A minibinder for a sigma-24 subunit

The chemical problem at this site was to cover exposed aromatic and aliphatic side chains on a set of helices while accommodating the acidic and basic residues among them. The target was an ECF-subfamily RNA polymerase sigma-24 subunit from Frankiaceae, or possibly one domain of it.

Target sequence: MPASLAVPSFEALFREHHGAVLRFAQRRLGDDEAAWDVVSETFLAAWRHRQRHPATPDELRAWLYGIAGNVVRNQRRAGIRRLRLEARIVGSGLATDPTALTDEDIADETVRRDTAWQALERLSPDDREILQLAGWEGLDLHGLSVALEVSAATAKVRLHRARRRLETALAEAASTPTGAEAPASPIFQEGS

The starting binder, 63 residues long: MKEKVEEFKEKAKKGEVTIRDFFDLLEEVEESGDEELLDEAVEAFKEILREYGRSGKLFKDEE

Predicted structure:
């Protein structure tokens, strides 16, 4: 196998996408050293499977997110790492980038994070994963199909179901005896 | 092939390697069939990336 044909594309792949993979890992692990280990393992796995990489840049990033998801899941199984993510929920989906908060935001976000955390903990790992990919990584249905290795139709059904289950879990978390206060803003729902 | 892996490690300590250098090395080591050496190269890559995250200075095309 001529090795030279694959090497230039992987340098470019790493340069263009390692930052996105790093952020993916940081959102899920909350530990910078562990996040860099995810980057390393993701690109090593991608390199090992390089004969099968997708043709377009958007598909390449989604493909890398799929690999990174497997790596994160393996670390969670091997380690007893609790999800440290400070989740934000907008409508039926997860909001982007929960890692940039001020001190005042942290106080208010702590109450909201507890509700969102409780809701996410009620979801299956598969429901949580598709919501995160759609909300935090911003993947459309095609990107979800690439990352999860399913058809776009299957991704659509799974995303819709996951969003409905998130809505239910949020309603249940908001009605717990630990707080009488309703969420600060109404939840905006997108179609289904 | 051990010599190339050791040379890569020494250059990496000096901030004199690129990501292309690593994937070139990985490809060569894979072709040699030496699985133990491949593991060594992989572990060197992980260590370099951890240090890059801390300092930001391990690859030449950075800064």
């Amino acid at each position: 196998m001529p090795a030279s044909l694959a090497v230039p594309s992987f340098e470019a792949l790493f340069r263009e996408h390692h930052g996105a993979v790093l952020r993916f890992a940081q959102r899920r692990l909350g530990d910078d050293e562990a996040a860099w280990d995810v980057v390393s393992e993701t690109f090593l796995a991608a390199w090992r499977h390089r004969q099968r990489h997708p043709a377009t840049p958007d598909e390449l990033r989604a493909w890398l997110y799929g690999i990174a998801g497997n790596v994160v899941r393996n670390q969670r199984r091997a380690g007893i790492r609790r999800l440290r993510l400070e989740a934000r929920i907008v409508g039926s989906g997860l909001a982007t980038d929960p890692t940039a908060l001020t001190d005042e935001d942290i106080a208010d976000e702590t109450v909201r994070r507890d509700t969102a955390w409780q809701a996410l903990e009620r979801l299956s790992p598969d429901d949580r994963e598709i919501l995160q990919l759609a909300g935090w990584e911003g993947l459309d249905l095609h990107g979800l199909s690439v990352a999860l290795e399913v058809s776009a139709a299957t991704a659509k059904v799974r995303l819709h179901r996951a969003r409905r289950r998130l809505e239910t879990a949020l309603a249940e978390a908001a009605s717990t005896p630990t707080g009488a206060e309703a969420p600060a803003s109404p939840i905006f729902q997108e179609g289904s | 092939m051990k010599e190339k892996v050791e040379e890569f490690k020494e250059k990496a300590k000096k901030g004199e390697v690129t990501i292309r250098d690593f994937f070139d090395l990985l490809e060569e080591v894979e072709e040699s069939g030496d699985e133990e050496l491949l593991d060594e190269a992989v572990e060197a890559f992980k260590e370099i990336l951890r240090e890059y995250g801390r300092s930001g200075k391990l690859f030449k095309d950075e800064e």

Every structure and binding outcome here came from computation, and none from measurement. Each mutant was made from, and compared with, the best design so far, which we call the template.

1. After F45H and L49E, both in helix 3, the binder showed a large loss in predicted affinity. Phe45 had rested on the target's Ser40 and Leu44, and Leu49 on its Phe14, Trp36 and Ser40. The mutant could not be placed reliably, perhaps because polar groups, one of them charged, now faced a largely greasy surface.

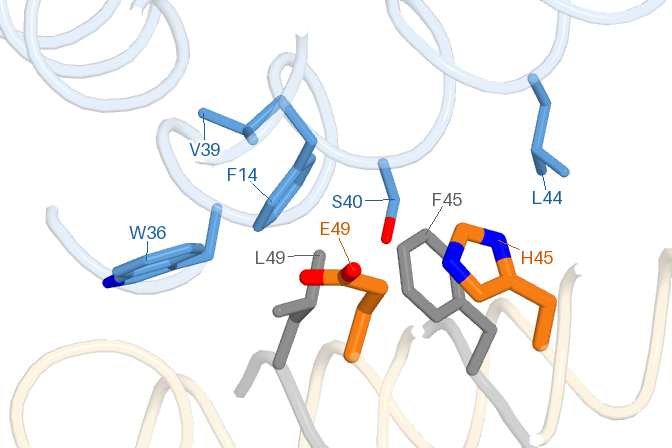
F45H and L49E near target Phe14, Trp36, Ser40 and Leu44, with old side chains gray, new ones orange and target residues blue. Here and below, any dashes link polar atoms that lie close in one sampled model; the text follows the consensus of the predictions, so the two can differ.

2. Two substitutions were made in helix 2, L26V and E27Y, and the predicted outcome was a decline in binding. Leu26 had leaned on the target's Trp47, which the shorter valine only grazed. Tyr27 reached that ring, but binder Glu30 lost it, so the new aromatic contact apparently did not repay the lost packing.

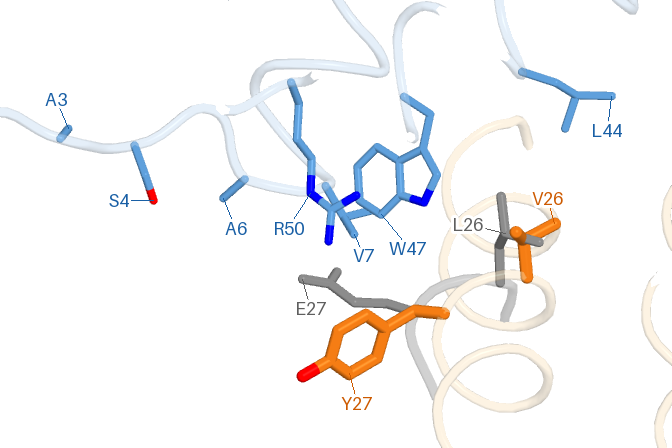
L26V and E27Y near target Val7, Leu44 and Trp47.

3. For K46F, F59L and E62F, the computed call was improved binding. The binder shifted, and position 46 in helix 3 traded a salt bridge with target Glu41 for a seat among Phe10, Phe14, Ser40, Phe43 and Leu44. Two loop positions, previously without lasting contacts, also engaged: Leu59 met the target's Trp36, and Phe62 its Phe14 and His18. Burying more nonpolar surface probably helped, and all three substitutions entered the template.

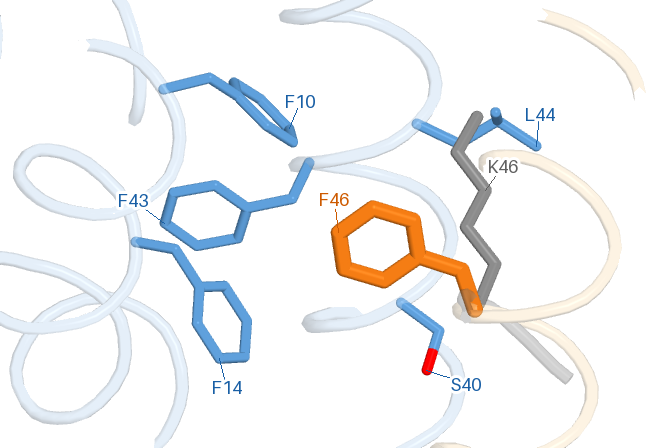
K46F among target Phe10, Phe14, Phe43 and Leu44, with the old binder laid onto the new pose.

4. D21E, L38M and E63Q seemed to hurt predicted binding. Position 21 stayed clear of the target, Met38 kept leucine's contact with target Trp47, and position 63 lost a faint touch on His18. These small changes explained little, although elsewhere binder Glu35 lost its salt bridge to target Arg50.

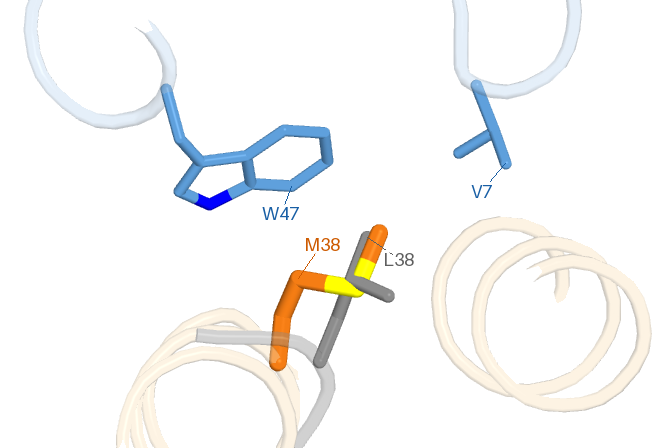
L38M beside target Val7 and Trp47.

5. After F23M and E63D, modelled affinity fell steeply. Phe23, in helix 2, had lain against the target's Phe10, Glu11 and Phe14, whereas Glu63 only brushed His18. No dependable complex emerged. Methionine is hydrophobic but lacks a flat, rigid ring, which made it the likelier cause, though an unproven one.

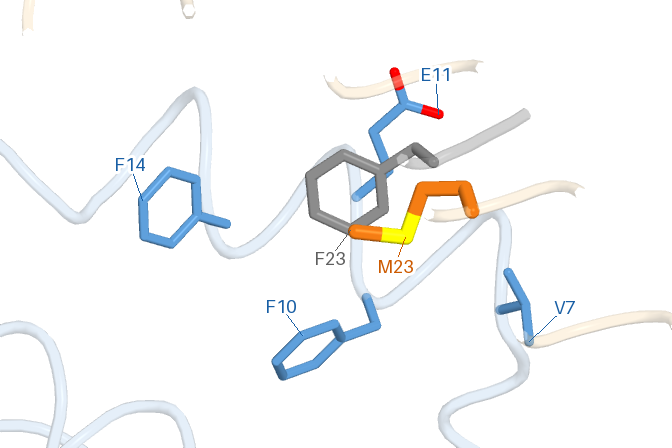
F23M beside target Phe10, Glu11 and Phe14.

6. The binder received L38R and L59K, and the predicted result was a sharp decline. Position 38 left the target's Trp47 and brought a positive charge close to its Arg48, while Lys59 no longer held Trp36. Both tryptophans thus lost a leucine partner, which may have mattered as much as the repulsion.

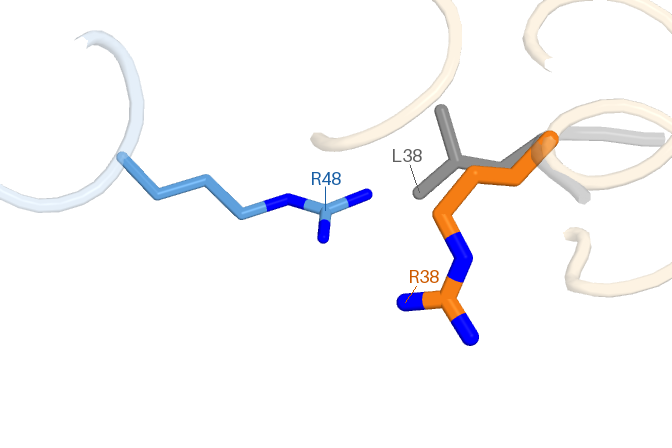
L38R near target Arg48, with the old binder laid onto the new pose.

7. With E30N and E63Q, binding was predicted to improve. Asn30 still lay against target Val7, though without glutamate's hydrogen bond to that backbone, and Gln63 had no lasting partner. Elsewhere, binder Ser55 gained contact with the target's Trp36 and a hydrogen bond to Asp37. Shedding two negative charges may have suited a site with several acids. Both substitutions were carried forward.

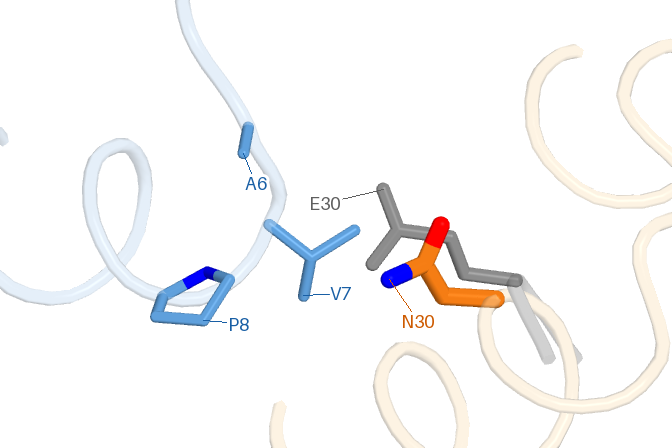
E30N beside target Ala6, Val7 and Pro8.

8. F22Y, F23Y and L38I appeared to hurt computed binding badly. Phe22 had only skimmed target Phe10, but Phe23 had covered Phe10, Glu11 and Phe14, and Leu38 had touched Val7 and Trp47. The mutant found no convincing placement. A hydroxyl at 23 might have been hard to bury, although either companion substitution could have contributed.

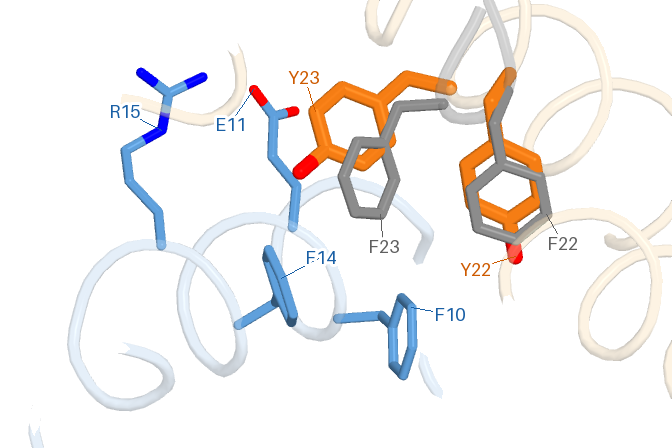
F22Y and F23Y near target Phe10, Glu11, Phe14 and Arg15.

9. After I19L and L59F, the binder lost much of its predicted affinity. The complex rearranged, and Leu19 reached the target's Phe14 and Arg15. However, Phe59 kept none of leucine's contacts with target Phe14, Trp36 and Ser40, and binder Ser55 lost its hold too. That recess seemed to need a particular shape as well as a greasy side chain.

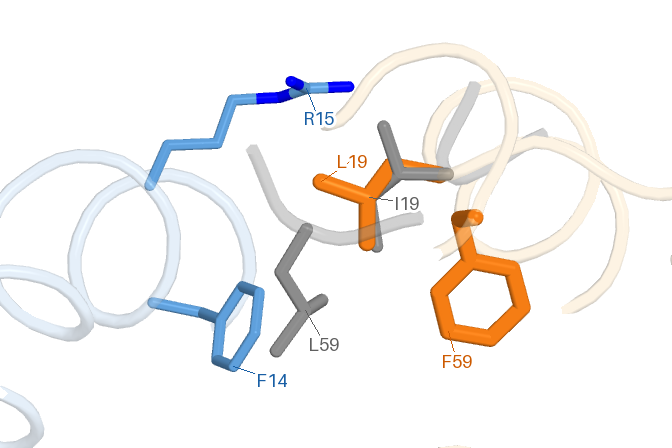
I19L and L59F with target Phe14 and Arg15, the old binder laid onto the new pose.

10. Three substitutions were made, F23H, S55Q and L59M, and the modelled outcome was a severe decline. They altered the ring against target Phe10 and Phe14, the serine hydrogen-bonded to Asp37 and Ser40, and the leucine beside Trp36. With no trustworthy structure for the mutant, their effects could not be separated.

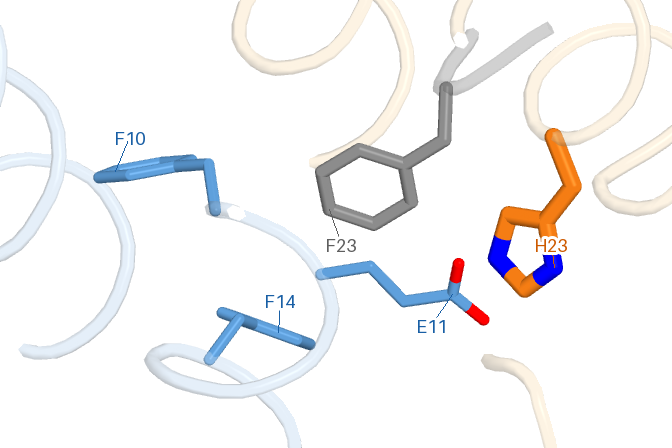
F23H beside target Phe10, Glu11 and Phe14.

11. For F22V, V42I and L59I, the prediction was greatly weakened binding. Phe22 had been marginal, but Val42 had sat against the target's Trp47, and Leu59 against Phe14, Trp36 and Ser40. All three stayed hydrophobic, yet no reliable complex formed in the model. Extra bulk at 42 or altered branching at 59 may have spoiled the fit.

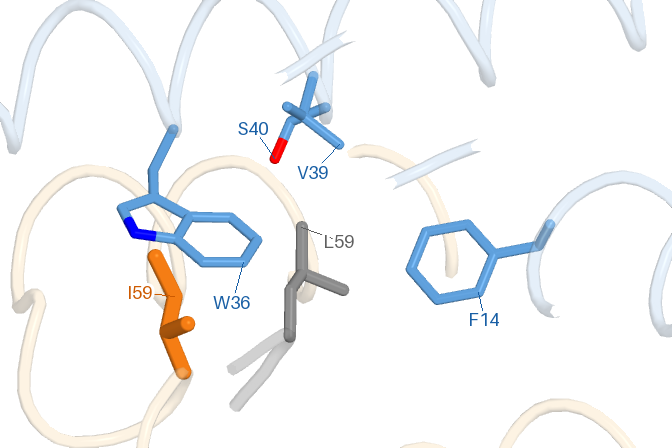
L59I near target Phe14, Trp36 and Ser40, with the mutant laid onto the earlier design's pose.

12. I19A and L58I seemed to help predicted binding. Ile19 had barely reached target Phe14, alanine made no lasting contact, and loop position 58 made none before or after. Binder Phe62 picked up target Glu11, but the contacts offered no clear explanation. The pair joined the template.

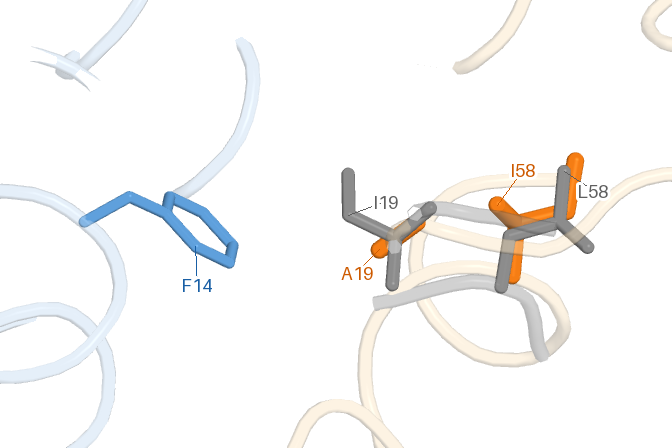
I19A and L58I, shown with target Phe14.

13. After V42T and S55I, computed affinity dropped heavily. Val42 had nestled against the target's Phe10 and Trp47, while Ser55 had touched Trp36 and hydrogen-bonded to Asp37 and Ser40. The mutant could not be positioned with confidence. Plausibly, it put a hydroxyl among aromatic rings and removed one from polar partners.

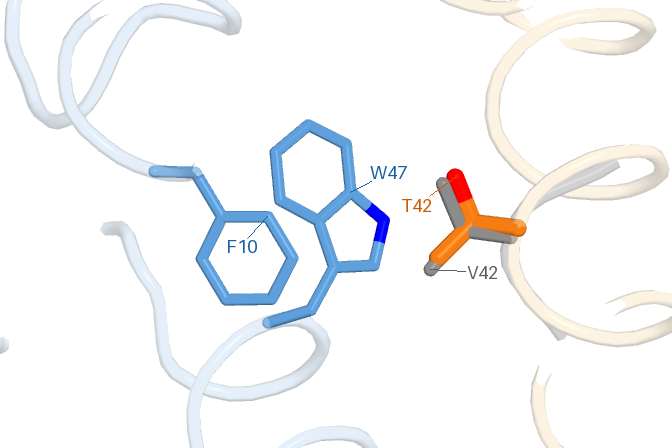
V42T beside target Phe10 and Trp47.

14. Helix 3 received F46I and E47R, and the predicted outcome was a steep decline. Phe46 had filled the space among target Phe10, Ser40, Phe43 and Leu44, and Glu47 had paired with target Arg48. No credible complex remained. A smaller side chain in the pocket and a reversed charge beside it were both reasonable suspects.

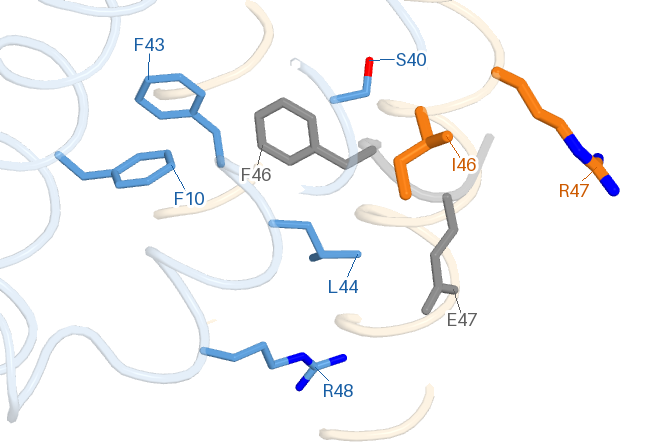
F46I and E47R near target Phe10, Phe43, Leu44 and Arg48.

15. For E27R and I48A, the modelled call was stronger binding. Glu27 had only grazed target Val7, whereas Arg27 formed a salt bridge with Glu11, as binder Arg20 lost its own. Position 48 had no lasting contact either way, but binder Phe45 and Phe46 both gained target Phe14. The new charge pairing may have seated those rings better, and both substitutions were kept.

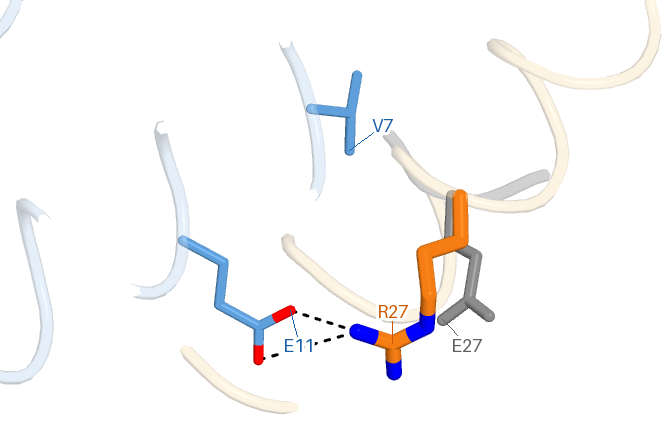
E27R near target Val7 and Glu11.

16. F23N and R54A looked very damaging to predicted binding. Asn23 kept the target's Glu11 but lost Phe10 and Phe14. Arg54 had stretched along target Asp32, Glu33 and Trp36, whereas alanine scarcely reached Trp36. Uncovering aromatic surface in two places probably accounted for the loss.

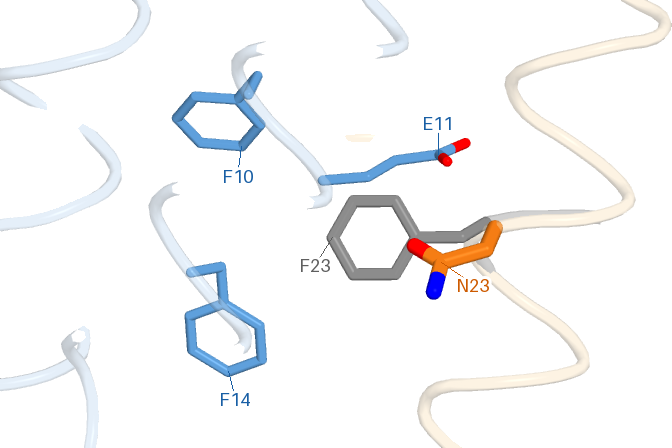
F23N beside target Phe10, Glu11 and Phe14.

17. After L38K and E43Q, predicted affinity was about level with the template, which was retained. Lys38 still lay on target Trp47, presumably through its aliphatic stem, despite the nearby positive charge of Arg50. Gln43 gave up the salt bridge to target Arg48, while binder Leu26 gained Trp47. Unless the effects offset one another, neither Leu38 nor that bridge was essential.

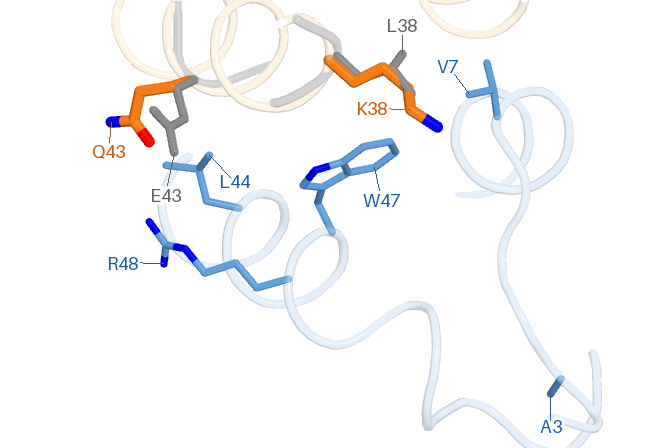
L38K and E43Q near target Leu44, Trp47 and Arg48.

The best design overall was mutant 15, which combined K46F, F59L, E62F, E30N, E63Q, I19A, L58I, E27R and I48A. Its interface was modelled with confidence, and it was predicted to bind far better than the starting binder.

Its sequence: MKEKVEEFKEKAKKGEVTARDFFDLLREVNESGDEELLDEAVEAFFEALREYGRSGKILKDFQ

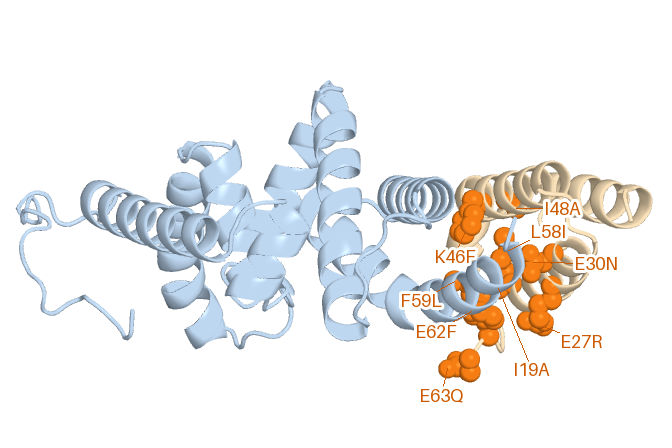
The final complex, with the target pale blue, the binder pale orange and side chains that differ from the start as orange spheres.

So what did this target want? Since substitutions always came in groups, the lessons for single positions were inferences. The predictions favored a hydrophobic center, with binder Phe23 and Phe46 against target Phe10 and Phe14, supported by Phe45 and Phe62 on Phe14. They favored leucines at 49 and 59 against the target's Phe14 and Trp36, and a compact valine at 42 against Trp47. Position 38 appeared more forgiving, accepting leucine or lysine on that same ring.

Around this center, they favored complementary charges: binder Arg27 facing target Glu11, binder Arg50 facing Asp37 and Glu41, Arg54 lying along Asp32, Glu33 and Trp36, and binder Glu35 facing target Arg50. A small polar serine seemed to suit position 55. The things to avoid were polar groups in the hydrophobic center and even modest changes of shape there, since every mutant that replaced Phe23, Val42, Phe46 or Leu59 was predicted to bind much more weakly.